Changing a nanobody against a SufBD protein

The surface this nanobody covers lies toward the C-terminal end of its target, a SufBD protein from Bacillota, or possibly one domain of it. Helices and an adjoining loop present leucine, valine, isoleucine and tryptophan side chains, with polar residues and arginines among them. All structures here are modelled, and every gain or loss in binding is a computed judgment of the interface, not a measurement.

The target sequence is: MNEREELLARLTDRDAKAACAYADAVVAESQESDRYSPYLDDLTALLRHKNSLVRNRAISILAANARWDSKNRYDALMDEFLSHVTDEKPITARRCVQALWSISAAKPNLIPRIRSA

The starting nanobody is: EVQLAESGGGLVEPGGSLRLSCAASGRTDRIFAIGWGRQAPGKQRELVATIIFGVYIVYVDSVKGRFTISRDNAKNTVYLQMNSLKPEDTAVYYCNAFTAVSETYLDESWGQGTQVTVSS

A model of the two together, with the target as the first chain:
């Protein structure tokens, strides 16, 4: 199993505790490494997952990897990301607001896009 | 550190209108997002309308086209104009704010709530 396949399998593991611990480890590693930044499109697709815990994990990892976005790829995902401020699960919605703050701090260039809506 | 005070709730017939107000005080200079949530009986509290960065507005689908959030920065007040009210809009409505504490953390504040009842 390659790294992409392992990432997606572990984030969607039926064992929610194991998946949460893995996501926390990915977030922590992302503070010092761009290792997971190649999987931006895959993580963005998980924002549409039926399971809110999977959406939460994707939100957290995307927020942590905004610091590595040297090619401004986060511009394209912002509309999708903003739609989760009203996520059906209240905890996911509030995590999305937290993540938007972190993304804006790491990528100040996104502030005008957010403000221009 | 941000205090929120709601007003404007009441009893209204279906199809009617109400305007809610939320006065914010305290450390309002750090507000990242402010808006309205609601909790209907037996349901979880949900965000209804939110202004992010003072300008970006998001609504839940069930209220789009009927509710309008706006603000008066001089008064530190946020409004929710609710038109074409339906019985399913019956809930306690709360003002909600996310205030920046650090680069990675928002503190979440809620007001005490104002009851909106839509009934014939």

Residues are numbered sequentially along each chain, not by an antibody scheme. Each variant is compared with the parent sequence, meaning the best design so far.

Changing threonine 104 to leucine in the nanobody's CDR3 loop leaves the ranking about the same. Threonine only grazes target Gln98, Trp101 and Ser102, while leucine makes backbone hydrogen bonds with Gln98 and Ser102. The larger side chain finds no new packing, and the parent sequence stays.

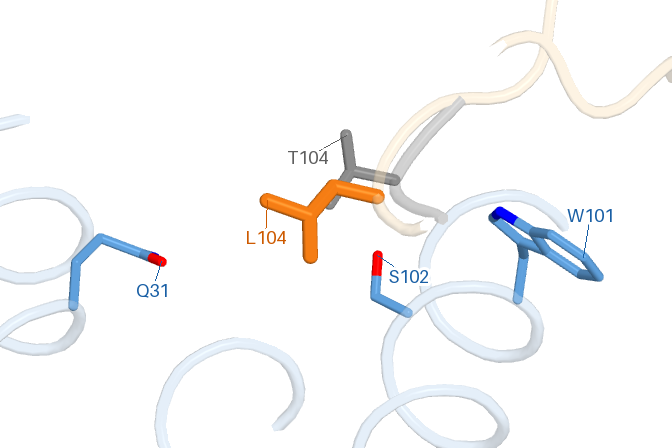
Threonine 104 to leucine near target Gln31, Trp101 and Ser102, with the old side chain gray, the new one orange and target residues blue. Here and below, any dashes link polar atoms that lie close in one sampled model; a bond that most other predictions lack is treated as absent in the text.

Phenylalanine 98 to leucine, also in CDR3, ranks lower. The ring rests against target Arg94 and Val97, whereas the leucine variant cannot be placed reliably on the target. Both residues are hydrophobic, so the size and flat face of the ring may matter. Phenylalanine stays.

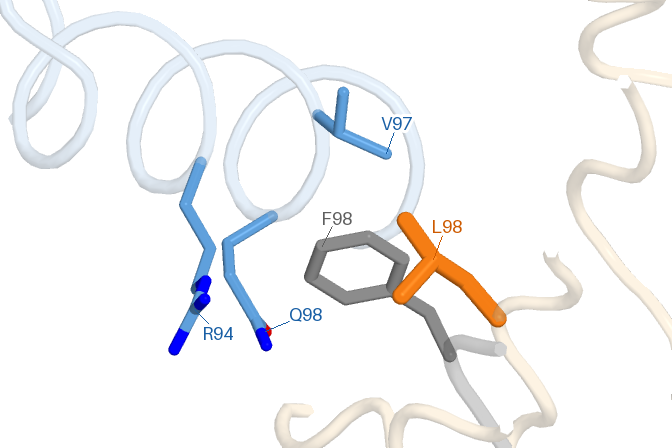
Phenylalanine 98 to leucine, with target Arg94, Val97 and Gln98.

In CDR2, tyrosine 56 to serine gives a large predicted gain. Tyrosine lies against target Leu82 and Ala117, while serine just brushes Leu82. Elsewhere, binder Val55 gains packing on Leu82 and Ile111, and binder Phe32 on Ile111. Binder Phe53 loses target Ser104 and Ile111, and binder Phe98 loses Arg94. Removing the bulky ring plausibly lets its neighbors settle better on the hydrophobic surface. This variant becomes the parent sequence.

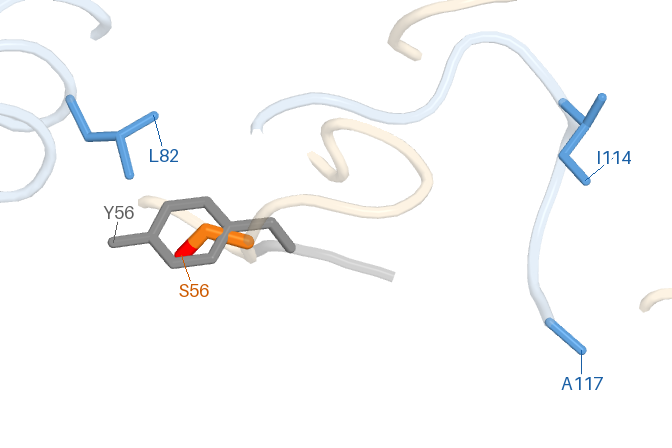
Tyrosine 56 to serine, with target Leu82, Ile114 and Ala117.

Tyrosine 105 to glutamate in CDR3 makes no clear difference to the ranking and is not kept. The ring's packing on target Gln98 gives way to faint contact with Gln98 and Trp101, which suggests that this packing contributes little.

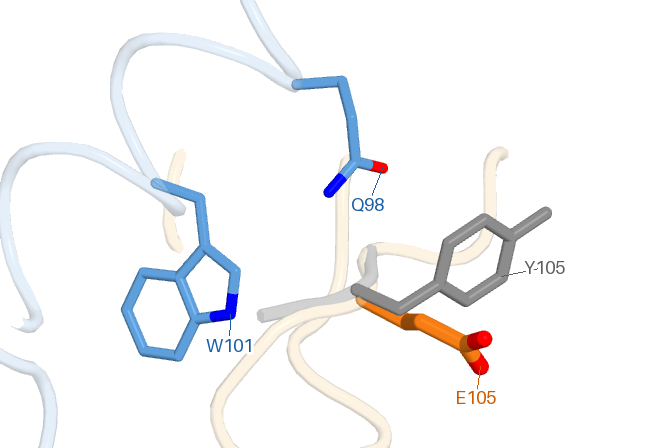
Tyrosine 105 to glutamate, with target Gln98 and Trp101.

With threonine 104 to serine, the ranking is essentially unchanged. In this parent, threonine makes a backbone hydrogen bond with target Ser102, while serine only skims Gln98, Trp101 and Ser102. Since both larger and smaller side chains are tolerated, the position seems permissive. Threonine remains.

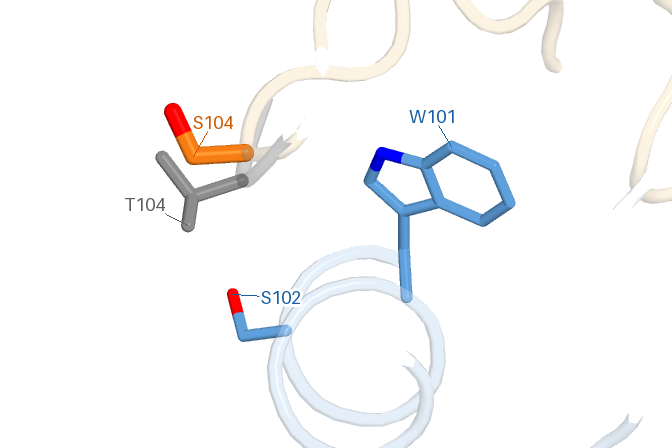
Threonine 104 to serine, with target Trp101 and Ser102.

Phenylalanine 98 to tyrosine ranks higher. Phenylalanine now packs only on target Val97, whereas tyrosine reaches both Val97 and Arg94. It preserves the aromatic ring and adds a hydroxyl, which may suit the boundary between a hydrophobic residue and a charged one. Tyr98 joins the parent sequence.

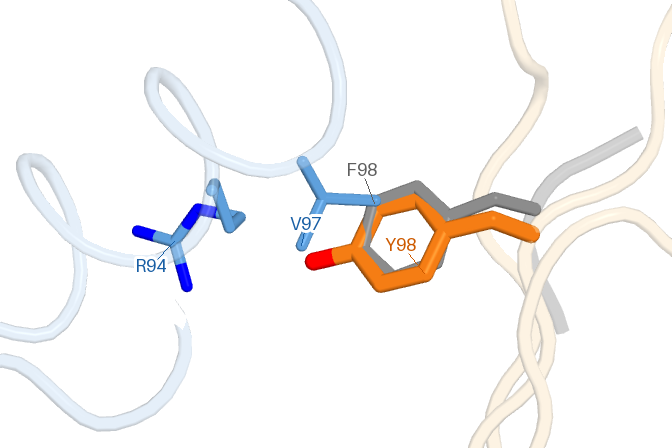
Phenylalanine 98 to tyrosine, with target Arg94 and Val97.

Combining arginine 30 to glycine in CDR1, serine 56 to asparagine in CDR2 and glutamate 103 to arginine in CDR3 brings a large predicted loss. Glycine gives up the arginine's packing on target Ser116, while asparagine sits more closely against Leu82 than serine does. Position 103 keeps its backbone hydrogen bond with target Trp101 but loses both a backbone hydrogen bond and a salt bridge with Arg113. Binder Phe32 also parts from Ile111, and binder Thr50 from Val85. Putting a positive charge near Arg113 is a plausible cause, though the three effects cannot be separated. None is kept.

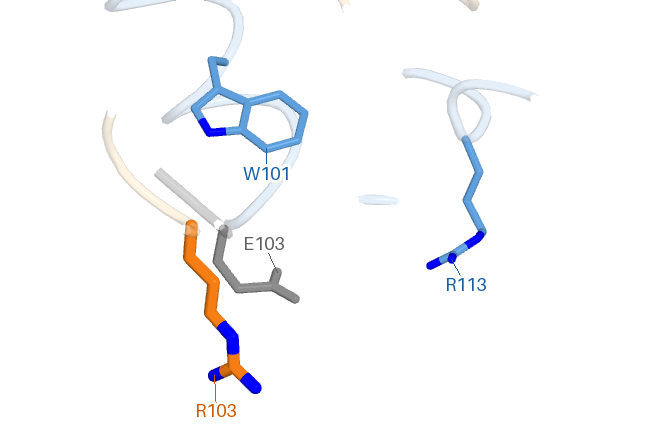
Glutamate 103 to arginine, with target Trp101 and Arg113.

Tyrosine 59 to leucine in CDR2 ranks lower and is dropped. Both side chains make only marginal contact with target Thr86, so the contacts do not explain the result.

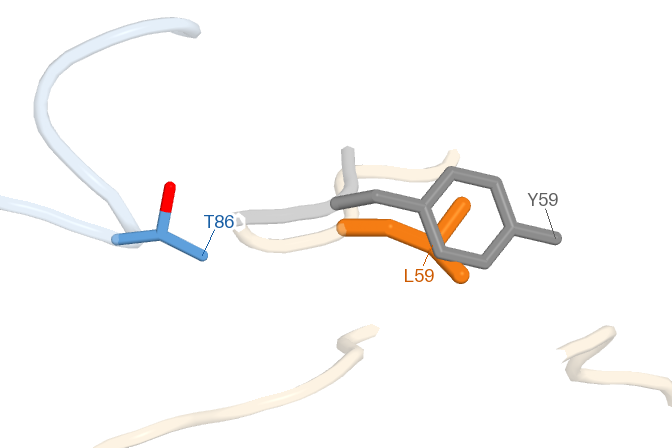
Tyrosine 59 to leucine, with target Thr86.

A variant with arginine 30 to methionine, valine 55 to phenylalanine and serine 102 to threonine ranks far lower. Methionine loses the contact with target Ser116, while threonine keeps the backbone hydrogen bond with Trp101. Phenylalanine adds target Met78 and Leu100 to valine's partners, Leu82 and Ile111. However, binder Phe32 loses Ile111, and binder Glu103 loses its backbone hydrogen bond with Arg113. The larger ring may displace its neighbors, but no single change can be blamed. The parent sequence stands.

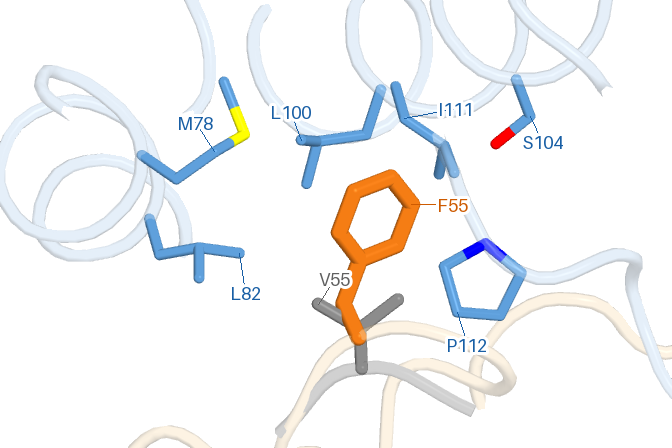
Valine 55 to phenylalanine, with target Met78, Leu82, Leu100, Ser104, Ile111 and Pro112.

Glutamate 108 to aspartate in CDR3 ranks about level with the parent sequence and is not adopted. The shorter acid hardly reaches target Arg94, on which glutamate packs, so that close contact appears dispensable.

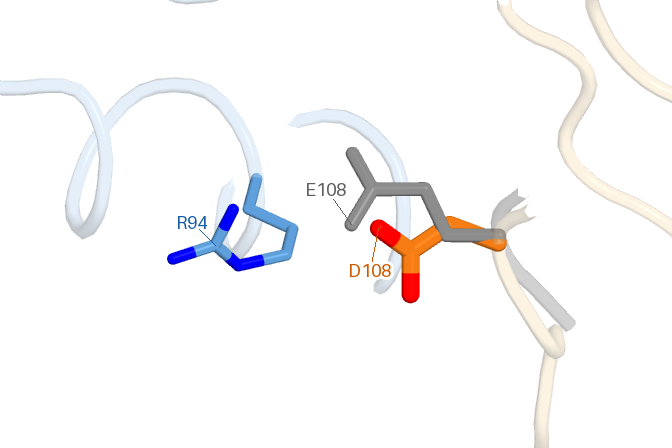
Glutamate 108 to aspartate, with target Arg94.

Together, alanine 33 to leucine in CDR1, isoleucine 52 to valine in CDR2 and tyrosine 105 to aspartate in CDR3 give a predicted gain. Leucine packs on target Val97, which alanine scarcely reaches. Valine gives up isoleucine's packing on Val85 and only grazes Leu82, and aspartate trades packing on Gln98 for light contact with Gln98 and Trp101. Binder Ala100 gains target Ser116, while binder Val58 loses Val85. Filling the space beside Val97 is an attractive explanation, but the credit belongs to the set. All three changes enter the parent sequence.

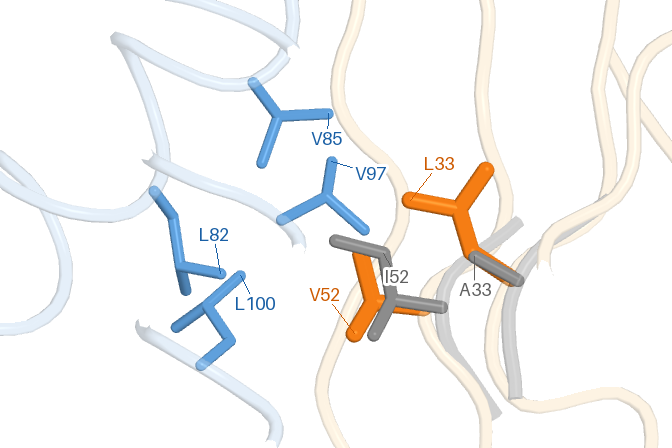
Isoleucine 52 to valine and alanine 33 to leucine, with target Leu82, Val85, Val97 and Leu100.

Changing arginine 30 to tyrosine, aspartate 105 to leucine and glutamate 108 to glutamine produces a large predicted loss. In the parent, Arg30 packs on target Ser116 and Ala117 and hydrogen bonds to the Ala117 backbone. Binder Asp105 lightly touches Gln98 and Trp101, and binder Glu108 lightly touches Arg94. The variant removes three charges and has no dependable modelled position, so the cause is unresolved. It is set aside.

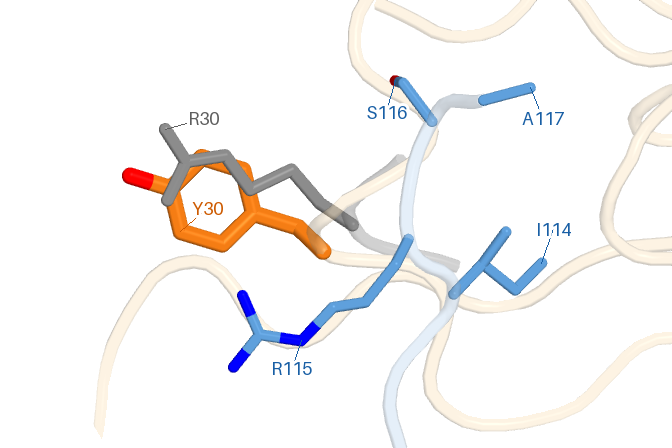
Arginine 30 to tyrosine, with target Ile114, Arg115, Ser116 and Ala117.

Arginine 30 to methionine on its own ranks lower. Methionine packs on target Arg115 instead of Ser116 and Ala117, and its side chain cannot donate the hydrogen bond to the Ala117 backbone. Binder Ala100 also loses target Ile114 and Ser116. Arginine's long, polar side chain probably helps hold this end of the target, consistent with the losses in every variant that replaces it. Arg30 stays.

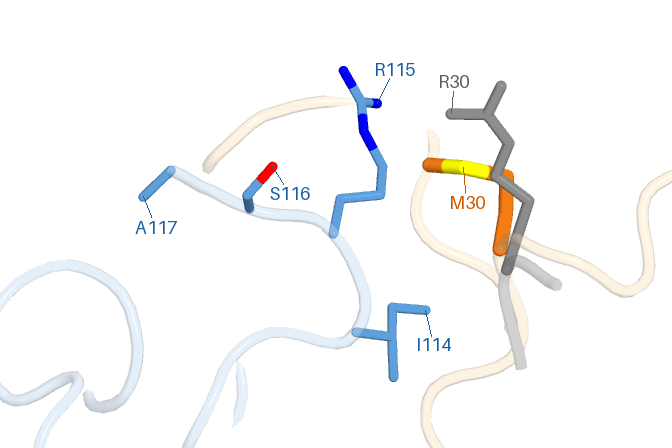
Arginine 30 to methionine, with target Ile114, Arg115, Ser116 and Ala117.

Tyrosine 98 to histidine ranks far lower and is discarded. Tyrosine packs on target Val97, but the histidine variant yields no trustworthy arrangement of the complex. Its smaller, more polar ring is presumably a poor substitute on this hydrophobic spot.

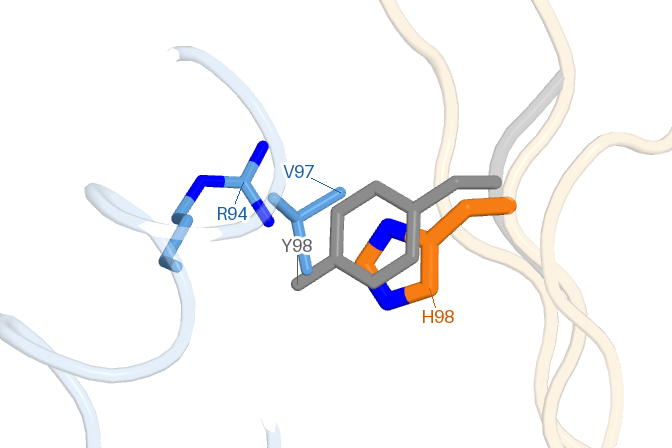
Tyrosine 98 to histidine, with target Arg94 and Val97.

A large predicted loss follows from combining valine 58 to threonine in CDR2 with tyrosine 98 to lysine and serine 102 to tyrosine in CDR3. In the parent, these positions respectively pack on target Leu82, pack on Val97 and make a backbone hydrogen bond with Trp101. The variant cannot be positioned with confidence. Losing the ring at 98 fits the earlier results, although the other changes may contribute. None is carried forward.

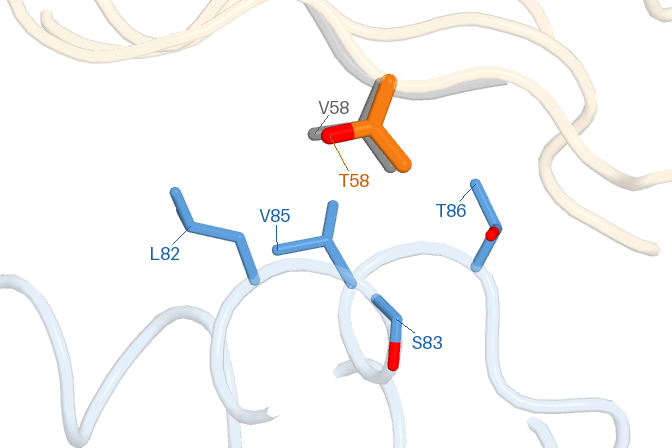
Valine 58 to threonine, with the variant laid onto the earlier design's pose beside target Leu82, Ser83, Val85 and Thr86.

Leucine 106 to isoleucine in CDR3 ranks lower. Both pack on target Val97 and Trp101, but isoleucine merely packs on Gln98, where leucine makes a backbone hydrogen bond. Binder Arg30 also loses its packing on Ser116, and binder Phe32 on Leu100 and Ile111. Branching next to the backbone may shift the loop and disturb the wider fit. Leucine stays.

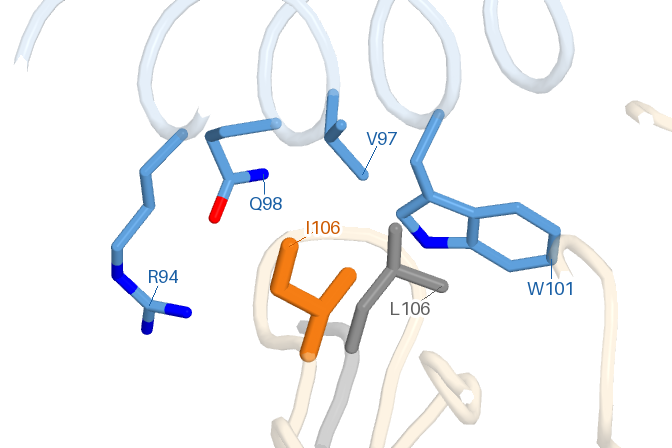
Leucine 106 to isoleucine, with target Arg94, Val97, Gln98 and Trp101.

The best design overall carries Leu33, Val52, Ser56, Tyr98 and Asp105. It ranks far higher than the starting nanobody, and its interface is predicted with confidence.

Its sequence is: EVQLAESGGGLVEPGGSLRLSCAASGRTDRIFLIGWGRQAPGKQRELVATIVFGVSIVYVDSVKGRFTISRDNAKNTVYLQMNSLKPEDTAVYYCNAYTAVSETDLDESWGQGTQVTVSS

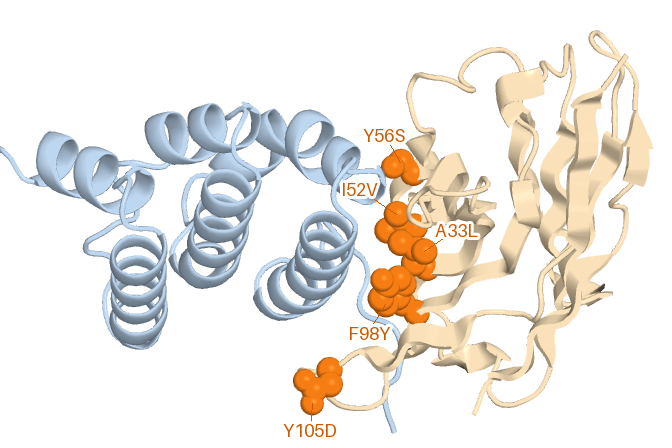
The whole final complex, with the target pale blue, the binder pale orange and side chains that differ from the start as orange spheres.

Against this target, the predictions favor a close hydrophobic fit bordered by polar contacts. Target Val97 is covered by binder Tyr98, Leu33 and Leu106, with a six-membered aromatic ring preferred at 98 and leucine over isoleucine at 106. Binder Phe32 spans target Leu100, Trp101, Ile111 and Ile114, while Val55 and Val58 cover Leu82, and a small serine beats tyrosine at nearby position 56. Along the target's terminal loop, the favored design keeps Arg30 for the Ala117 backbone and an acid at 103 for Arg113. Its CDR3 also makes backbone hydrogen bonds with target Gln98 and Trp101. Binder positions 104, 105 and 108 tolerate the single changes tried. The predictions argue against removing Arg30, replacing Tyr59 with leucine or shrinking the ring at 98, and, less certainly, against extra bulk at 55 or a positive charge at 103.